# Reshaping a minibinder against dTTP/UTP pyrophosphatase

The target is dTTP/UTP pyrophosphatase from Pseudomonadota.

Target sequence: MEVILASQSPRRLTLLQSAGMAIEVQPQHIDESILPGESVSETVTRLCRDKARSCKGAAHIPIIAADTLVAIHGRAFGQPADLDHARAMLEELSGNTHEVITGVAVRLGENMLCEQVTTRVRFRQLDTDEISTYLLHNEILDKAGGYAVQGGAASFIEAIDGPLDNVIGLPVQTTIRLIQQIKAMEPDQ

Starting binder sequence: QAIALAEFYSDPDFPDDSDDAILRLAYKIFKNIPNLSPEDRKTLIMIAKEYEDEEEGREMLKELEQ

This is the structural model for those sequences.
């Protein structure tokens, strides 16, 4: 199955390749700001649609775009401005359930389908020393800056309710179904 | 900075520079979550198969495919 991925996420690329897709990557650079009064659900839907729409694509090849936000109690988590903000975010996530919400858009010609997938993730209780150790090890920028990231917060997860691949980068089963649906909308000739 | 939270729930529009970053994430999930659904187990198996040349990928397959 040949598709275009309107994302530069290596995780999304790997997930789709593992599902047997032949991928061409066409990254998109749009304004990803949350609009005033926009819910998390509305934001991911708008952004995945905008990325799919912005993509040049190629004739008769489906375009896959996605946008993911993390939310607790309906409030999206932005990128922290500094380590103090990052600590506050981890303290809020500690012992609580949050949501990983992904909008997936598939475009083919003039047609577009969009669907939203939510996975609920529970963190175990984190003590102050764990949070401090985590933040210290992860204050280094990406590996391109000469340091290895120590592996992220996956060790904090004690339960997942919903698709795991949504947490990793992309809900693959939903994406495949949308591709099949949008291809069925094309004329046979 | 933002790297700690971005690494956890990677902003999909920031590239991960490591070829095996998805393997590292999958492996940590595998080690820490004992009761995966059949669908999530299949997701981990699919990732591990892409990394059979890595010890972590082989370990995951050995345990997940029994």
């Amino acid at each position: 199955m040949e598709v275009i991925l309107a994302s530069q996420s290596p995780r999304r690329l790997t997930l789709l390749q593992s599902a047997g897709m032949a991928i061409e990557v066409q990254p998109q650079h749009i304004d990803e700001s949350i609009l005033p009064g926009e819910s998390v659900s509305e934001t991911v839907t708008r952004l995945c649609r905008d990325k799919a729409r912005s993509c040049k694509g190629a004739a008769h090849i489906p375009i896959i775009a996605a946008d993911t936000l993390v939310a607790i109690h309906g409030r999206a988590f932005g990128q922290p401005a500094d380590l103090d903000h990052a600590r506050a975010m981890l303290e809020e996530l500690s012992g609580n359930t949050h949501e990983v919400i992904t909008g997936v858009a598939v475009r083919l010609g003039e047609n577009m389908l969009c669907e939203q997938v939510t996975t609920r993730v529970r963190f175990r209780q984190l003590d102050t020393d764990e949070i401090s150790t985590y933040l210290l090890h992860n204050e280094i920028l990406d590996k391109a800056g000469g340091y290895a990231v120590q592996g992220g917060a996956a060790s904090f997860i004690e339960a997942i309710d919903g698709p795991l691949d949504n947490v990793i980068g992309l809900p693959v089963q939903t994406t495949i179904r949308l591709i099949q649906q949008i291809k069925a909308m094309e004329p046979d000739q | 900075q933002a790297i700690a939270l971005a690494e956890f729930y990677s902003d999909p529009d920031f590239p991960d520079d490591s070829d095996d970053a998805i393997l590292r994430l999958a492996y940590k999930i595998f080690k820490n979550i004992p009761n995966l659904s059949p669908e999530d187990r299949k997701t981990l198996i699919m990732i591990a198969k892409e990394y059979e040349d890595e010890e972590e990928g082989r370990e995951m397959l050995k345990e997940l495919e029994q």

All structures and binding effects here are computed predictions, and experiments might show something different.

## Round 1: Y51T

What happens when binder Tyr51, in helix 3, becomes threonine?

Result: Predicted binding is much weaker than for the starting design. Tyr51 only grazes target Thr14, and the smaller Thr51 has no lasting partner. Such a faint contact does not explain so large a loss.

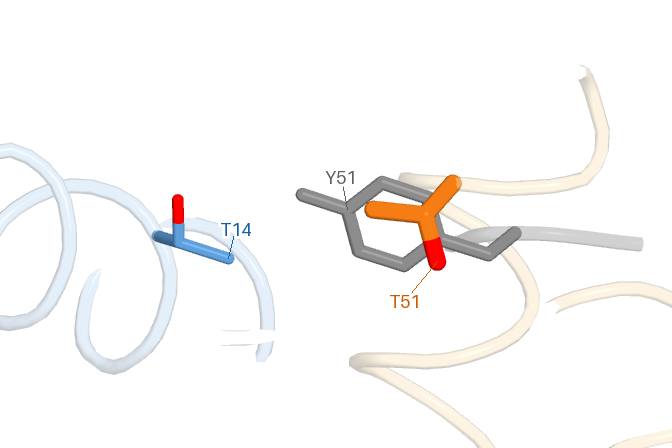
Y51T beside target Thr14, with the old side chain gray, the new one orange and the target blue. These views use one predicted model apiece and draw its polar contacts as dashes; the discussion ignores those that don't recur across predictions.

## Round 2: A2I + L25Y

How does the binder respond to isoleucine at loop position 2 and tyrosine at position 25 in helix 2?

Result: The pair is predicted to diminish binding. Binder Ala2 rests against target Pro80, whereas Ile2 finds no steady contact. Binder Leu25 lies against target Arg11 and Ile168; Tyr25 keeps Arg11 but trades Ile168 for Ala154, and the binder shifts. The larger ring may fit poorly, though either substitution could be responsible.

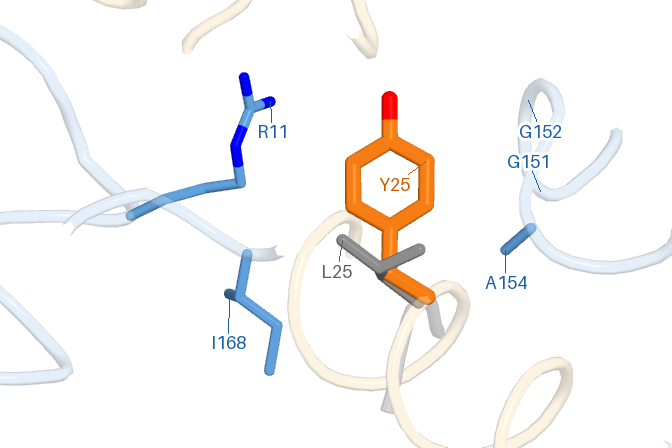
L25Y with target Arg11, Ala154 and Ile168.

## Round 3: D13G

What does glycine do in place of the binder's loop residue Asp13?

Result: Predicted binding is weaker. Asp13 touches target Glu32 despite their shared negative charge. Glycine removes that contact, while binder Tyr9 gains target Phe123 and Ala153. Relieving repulsion would ordinarily help, so the cost may come from lost packing or a floppier loop.

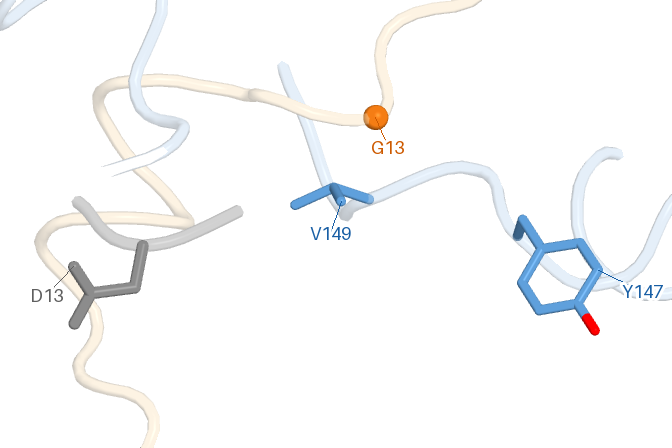
D13G near target Tyr147 and Val149, with the old binder laid onto the new pose.

## Round 4: Y9E + D40E

What if glutamate replaces both binder Tyr9 in helix 1 and Asp40 in helix 3?

Result: These substitutions are predicted to diminish binding sharply. Tyr9 nestles against target Val70, His98, Val100 and Val167 and hydrogen-bonds to His98. Asp40 touches target Leu164 and hydrogen-bonds to its backbone. The variant cannot be placed reliably, so its contacts are unknown, but a charge plausibly suits Tyr9's largely nonpolar surroundings poorly.

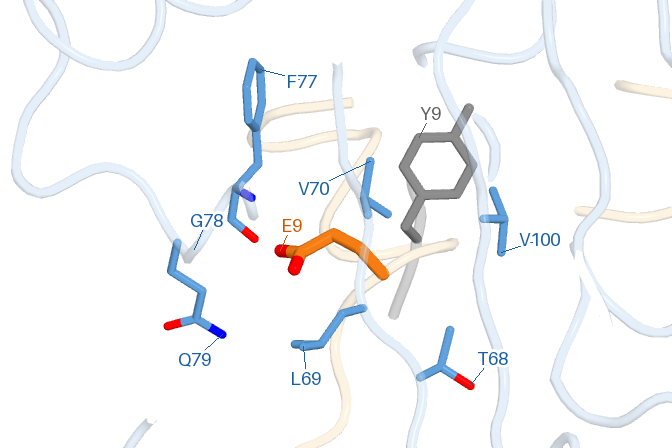
Y9E with target residues including Val70, Phe77 and Val100.

## Round 5: D40E

How does the binder fare with D40E alone?

Result: Predicted binding is weaker. Glu40 still touches target Leu164 but loses the backbone hydrogen bond, perhaps because it is one carbon too long. Binder Tyr9 also loses target Val100. The drop is smaller than in round 4, suggesting that Y9E added a cost there.

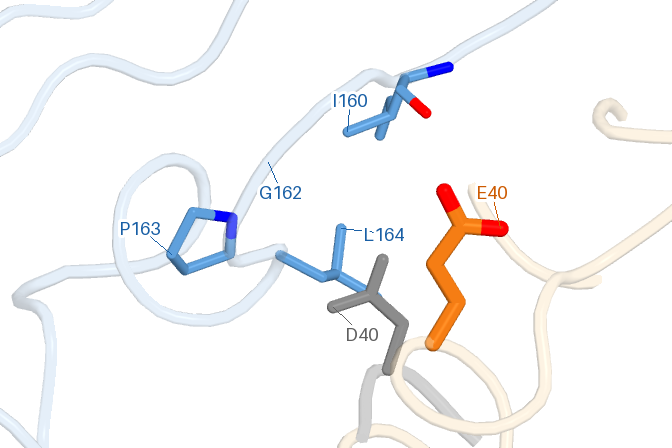
D40E with target Ile160, Gly162, Pro163 and Leu164.

## Round 6: F14I + N32F

What follows when the binder's loop residue Phe14 becomes isoleucine and Asn32, in helix 2, becomes phenylalanine?

Result: Together they are predicted to diminish binding. Ile14 loses Phe14's glancing contacts with target Gln8 and Gln79. Phe32 meets target Ser155 just as Asn32 does, and binder Lys28 loses target Ala154. The new ring finds no nonpolar partner, although its effect cannot be separated from that of F14I.

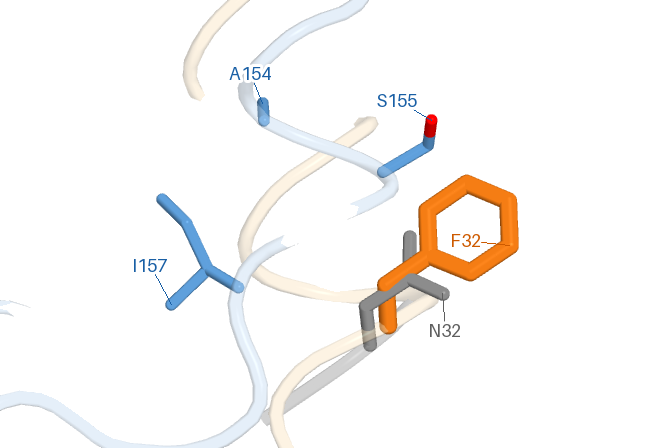
N32F with target Ala154, Ser155 and Ile157.

## Round 7: E39D

Does it matter if binder Glu39, in helix 3, shortens to aspartate?

Result: Predicted binding is essentially unchanged. Glu39 brushes target Gln173, while Asp39 keeps the charge without a stable contact, so that touch seems dispensable. The starting design remains the running best.

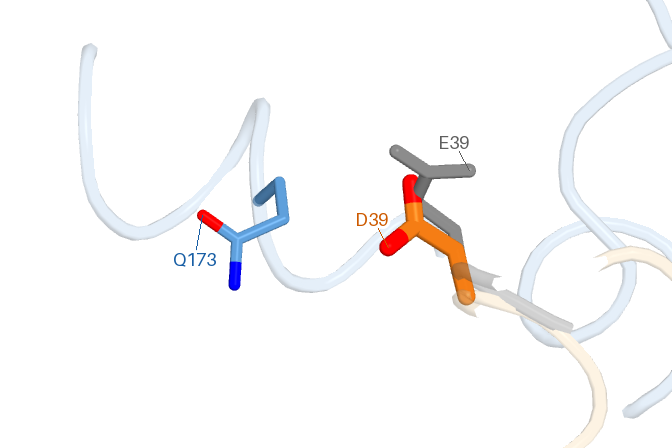
E39D beside target Gln173.

## Round 8: Y9T + E50T

What is the effect of threonine at both binder position 9 and position 50 in helix 3?

Result: Predicted binding is weaker. Thr9 merely skims target Thr68, giving up tyrosine's nonpolar contacts and its hydrogen bond to target His98. Thr50 hydrogen-bonds to target Ser18, which Glu50 simply leans against. The binder shifts, and its Thr43 leaves target Asp165. Losing the ring is a likely cause, though not an isolated one.

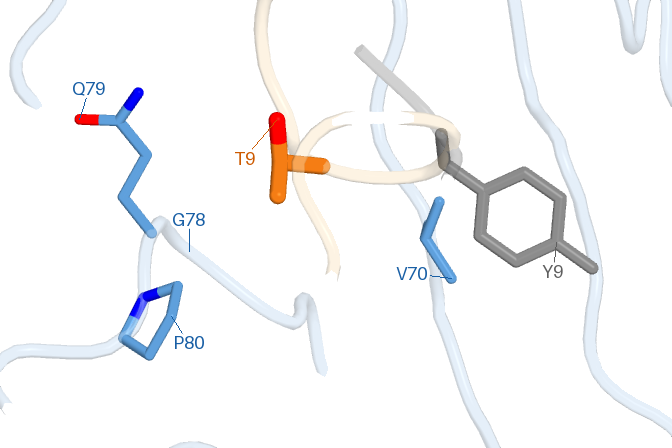
Y9T near target Val70, Gly78, Gln79 and Pro80, with the old binder laid onto the new pose.

## Round 9: D40N

What happens when binder Asp40 becomes asparagine?

Result: The substitution is predicted to boost binding, and it joins the running best. Asn40 keeps both the packing and the backbone hydrogen bond with target Leu164, and adds a bond to the backbone of target Gly162. Asparagine is about the size of aspartate, but its neutral amide can donate hydrogen bonds as well as accept them, which probably suits this stretch of backbone.

Elsewhere, binder Gln1 gains a backbone-to-backbone hydrogen bond with target Gln79. Binder Tyr9 gains a backbone hydrogen bond to target Arg11 and exchanges target Val100 for Phe123.

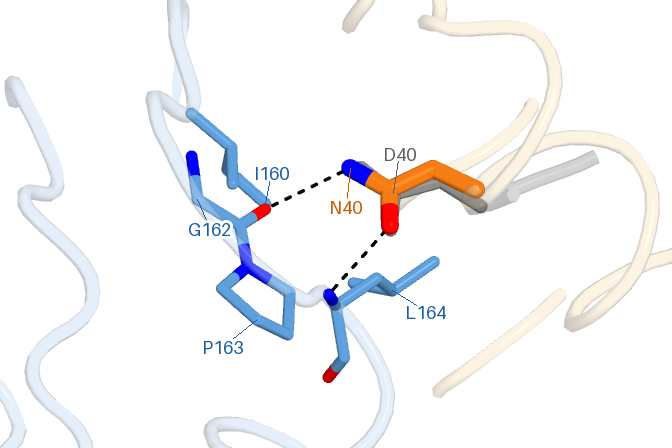
D40N with target Ile160, Gly162, Pro163 and Leu164.

## Round 10: Y9R + I22L

How does the new running best respond to arginine at position 9 and leucine at position 22 in helix 2?

Result: Predicted binding is weaker. In the running best, Tyr9 hydrogen-bonds to target His98 and Arg11 and sits among Phe123, Ala153, Ala154, Ile157 and Val167. Arg9 holds none of these. Binder Ile22 contacts target Arg11, Thr14, Leu15 and Ile168, but Leu22 retains only Thr14. The binder shifts, and its Gln1 loses the bond to target Gln79. Both the added charge and the altered branching could contribute.

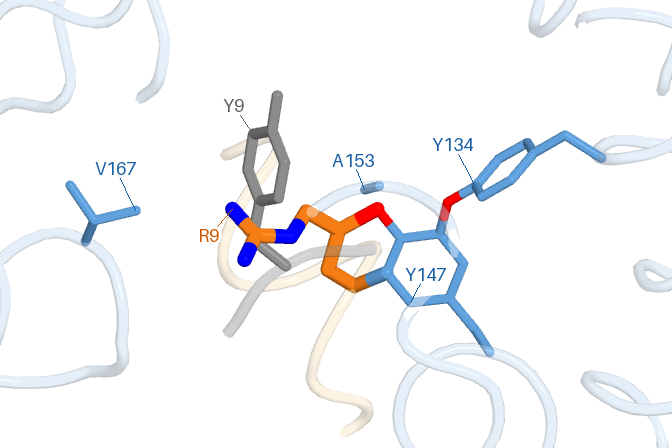
Y9R near target Tyr134, Tyr147, Ala153 and Val167, with the old binder laid onto the new pose.

## Round 11: I3F + I33P

What if the binder's loop residues Ile3 and Ile33 become phenylalanine and proline?

Result: This combination is predicted to diminish binding. Phe3 settles against target Gln79, one of several residues that Ile3 only brushes. Pro33 loses Ile33's hold on target Ile157 and Ile160.

As the binder shifts, its Pro34 reaches target Ile157 and Ala159, and its Lys28 reaches Gly151. However, binder Gln1, Ala2 and Tyr9 lose their links to target Gln79, Leu69 and Ala154, respectively. The gains apparently fail to cover the losses.

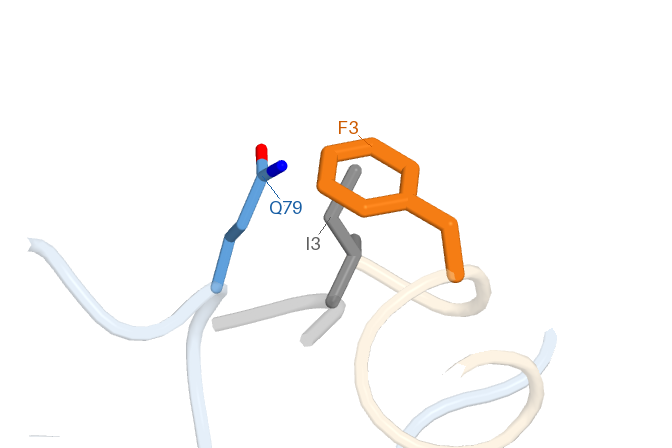
I3F beside target Gln79, with the old binder laid onto the new pose.

## Round 12: F8L + E50F

What comes of leucine at binder position 8 in helix 1, together with phenylalanine at position 50?

Result: Predicted binding is stronger, and both substitutions enter the running best. Leu8 contacts target Leu93, where Phe8 contacts Val149. Glu50 hardly reaches target Ser18 by this stage, whereas Phe50 lies against both Gln17 and Ser18, perhaps because a broad ring covers that helix surface better.

Binder Glu7 and Ile33 pick up target Gln79 and Ala159, respectively, and binder Lys28 hydrogen-bonds to the backbone of target Gly151. Binder Tyr9 lets go of target Arg11 and Ala154. Neither substitution can take the credit alone.

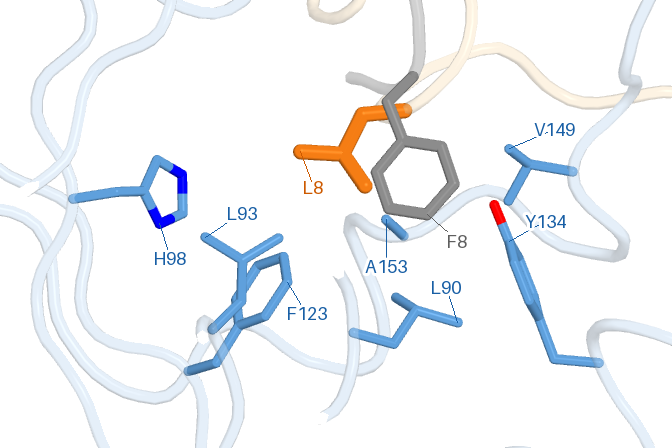
F8L with target residues including Leu93, Phe123 and Val149.

## Round 13: D17N

What does asparagine do in place of the binder's loop residue Asp17?

Result: Predicted binding stays about level, and the running best keeps Asp17. Either side chain only grazes target Pro10. Binder Glu7 and Lys28 lose their new links to target Gln79 and Gly151, suggesting that those contribute little.

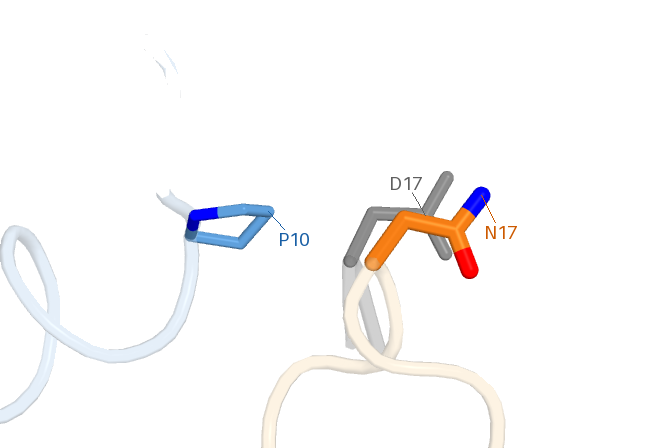
D17N beside target Pro10.

## Round 14: I33V

How does the binder fare when Ile33 becomes valine?

Result: The substitution is predicted to diminish binding. Ile33 spans target Ile157, Glu158, Ala159 and Ile160. Val33 loses Glu158, and the binder adopts a different pose. Isoleucine's extra carbon may help seat the loop along this target strand.

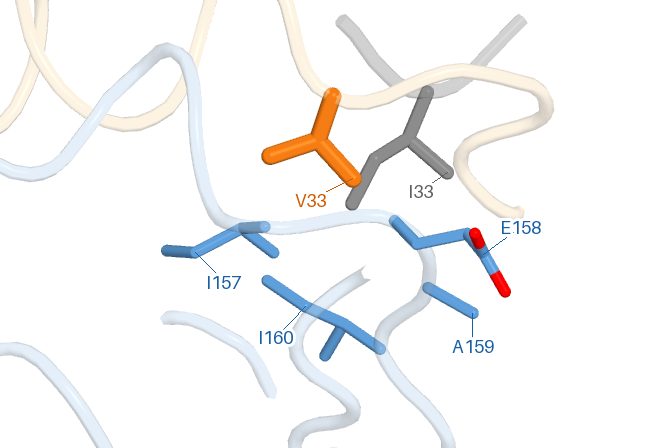
I33V with target Ile157, Glu158, Ala159 and Ile160.

## Round 15: D19G + A21E

What happens with glycine at binder loop position 19 and glutamate at position 21 in helix 2?

Result: Predicted binding is weaker. Asp19 lightly touches target Thr14, and Gly19 skims Pro10, Arg11 and Thr14. Position 21 has no steady partner either way, yet the binder sits differently. These contacts do not explain the loss; a disturbance at the start of helix 2 is one possibility.

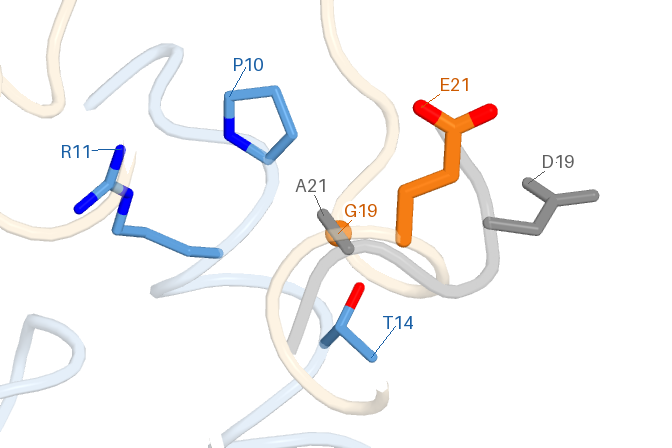
D19G + A21E near target Pro10, Arg11 and Thr14, with the old binder laid onto the new pose.

## What this target wants from a binder

The best design overall carries F8L + D40N + E50F. Its predicted binding is much stronger than the starting design's, and its interface is modelled with confidence.

Final binder sequence: QAIALAELYSDPDFPDDSDDAILRLAYKIFKNIPNLSPENRKTLIMIAKFYEDEEEGREMLKELEQ

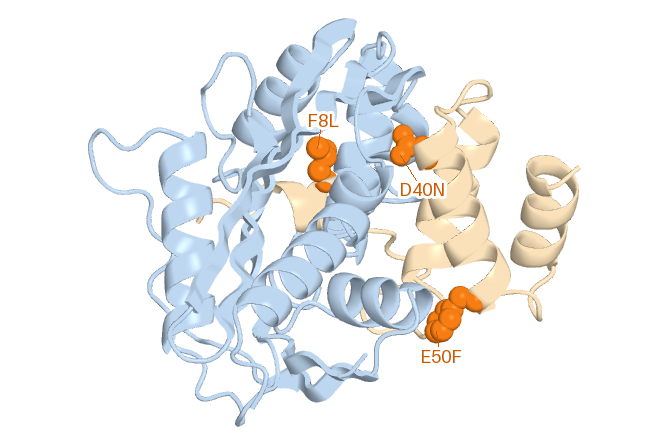
The final complex, with the target pale blue, the binder pale orange and side chains that differ from the start as orange spheres.

The predictions favor tyrosine at binder position 9, where it hydrogen-bonds to target His98 and meets nonpolar Phe123, Ala153, Ile157 and Val167. They also favor aliphatic side chains in the middle of the binder: Ile22 and Leu25 against target Arg11 and Ile168, and Ile33 along target Ile157 to Ile160.

At binder position 40, a short neutral amide facing the backbone of target Gly162 and Leu164 does better than either acid. Binder Leu8 and Phe50 are favored as a pair, adding hydrophobic contact at target Leu93 and at Gln17 and Ser18.

The predictions argue against valine at binder position 33, glycine at 13 and especially threonine at 51, even though Tyr51 scarcely meets the target. Charged or small residues at position 9, proline at 33 and glycine at 19 also look worth avoiding, though each appears only alongside another substitution.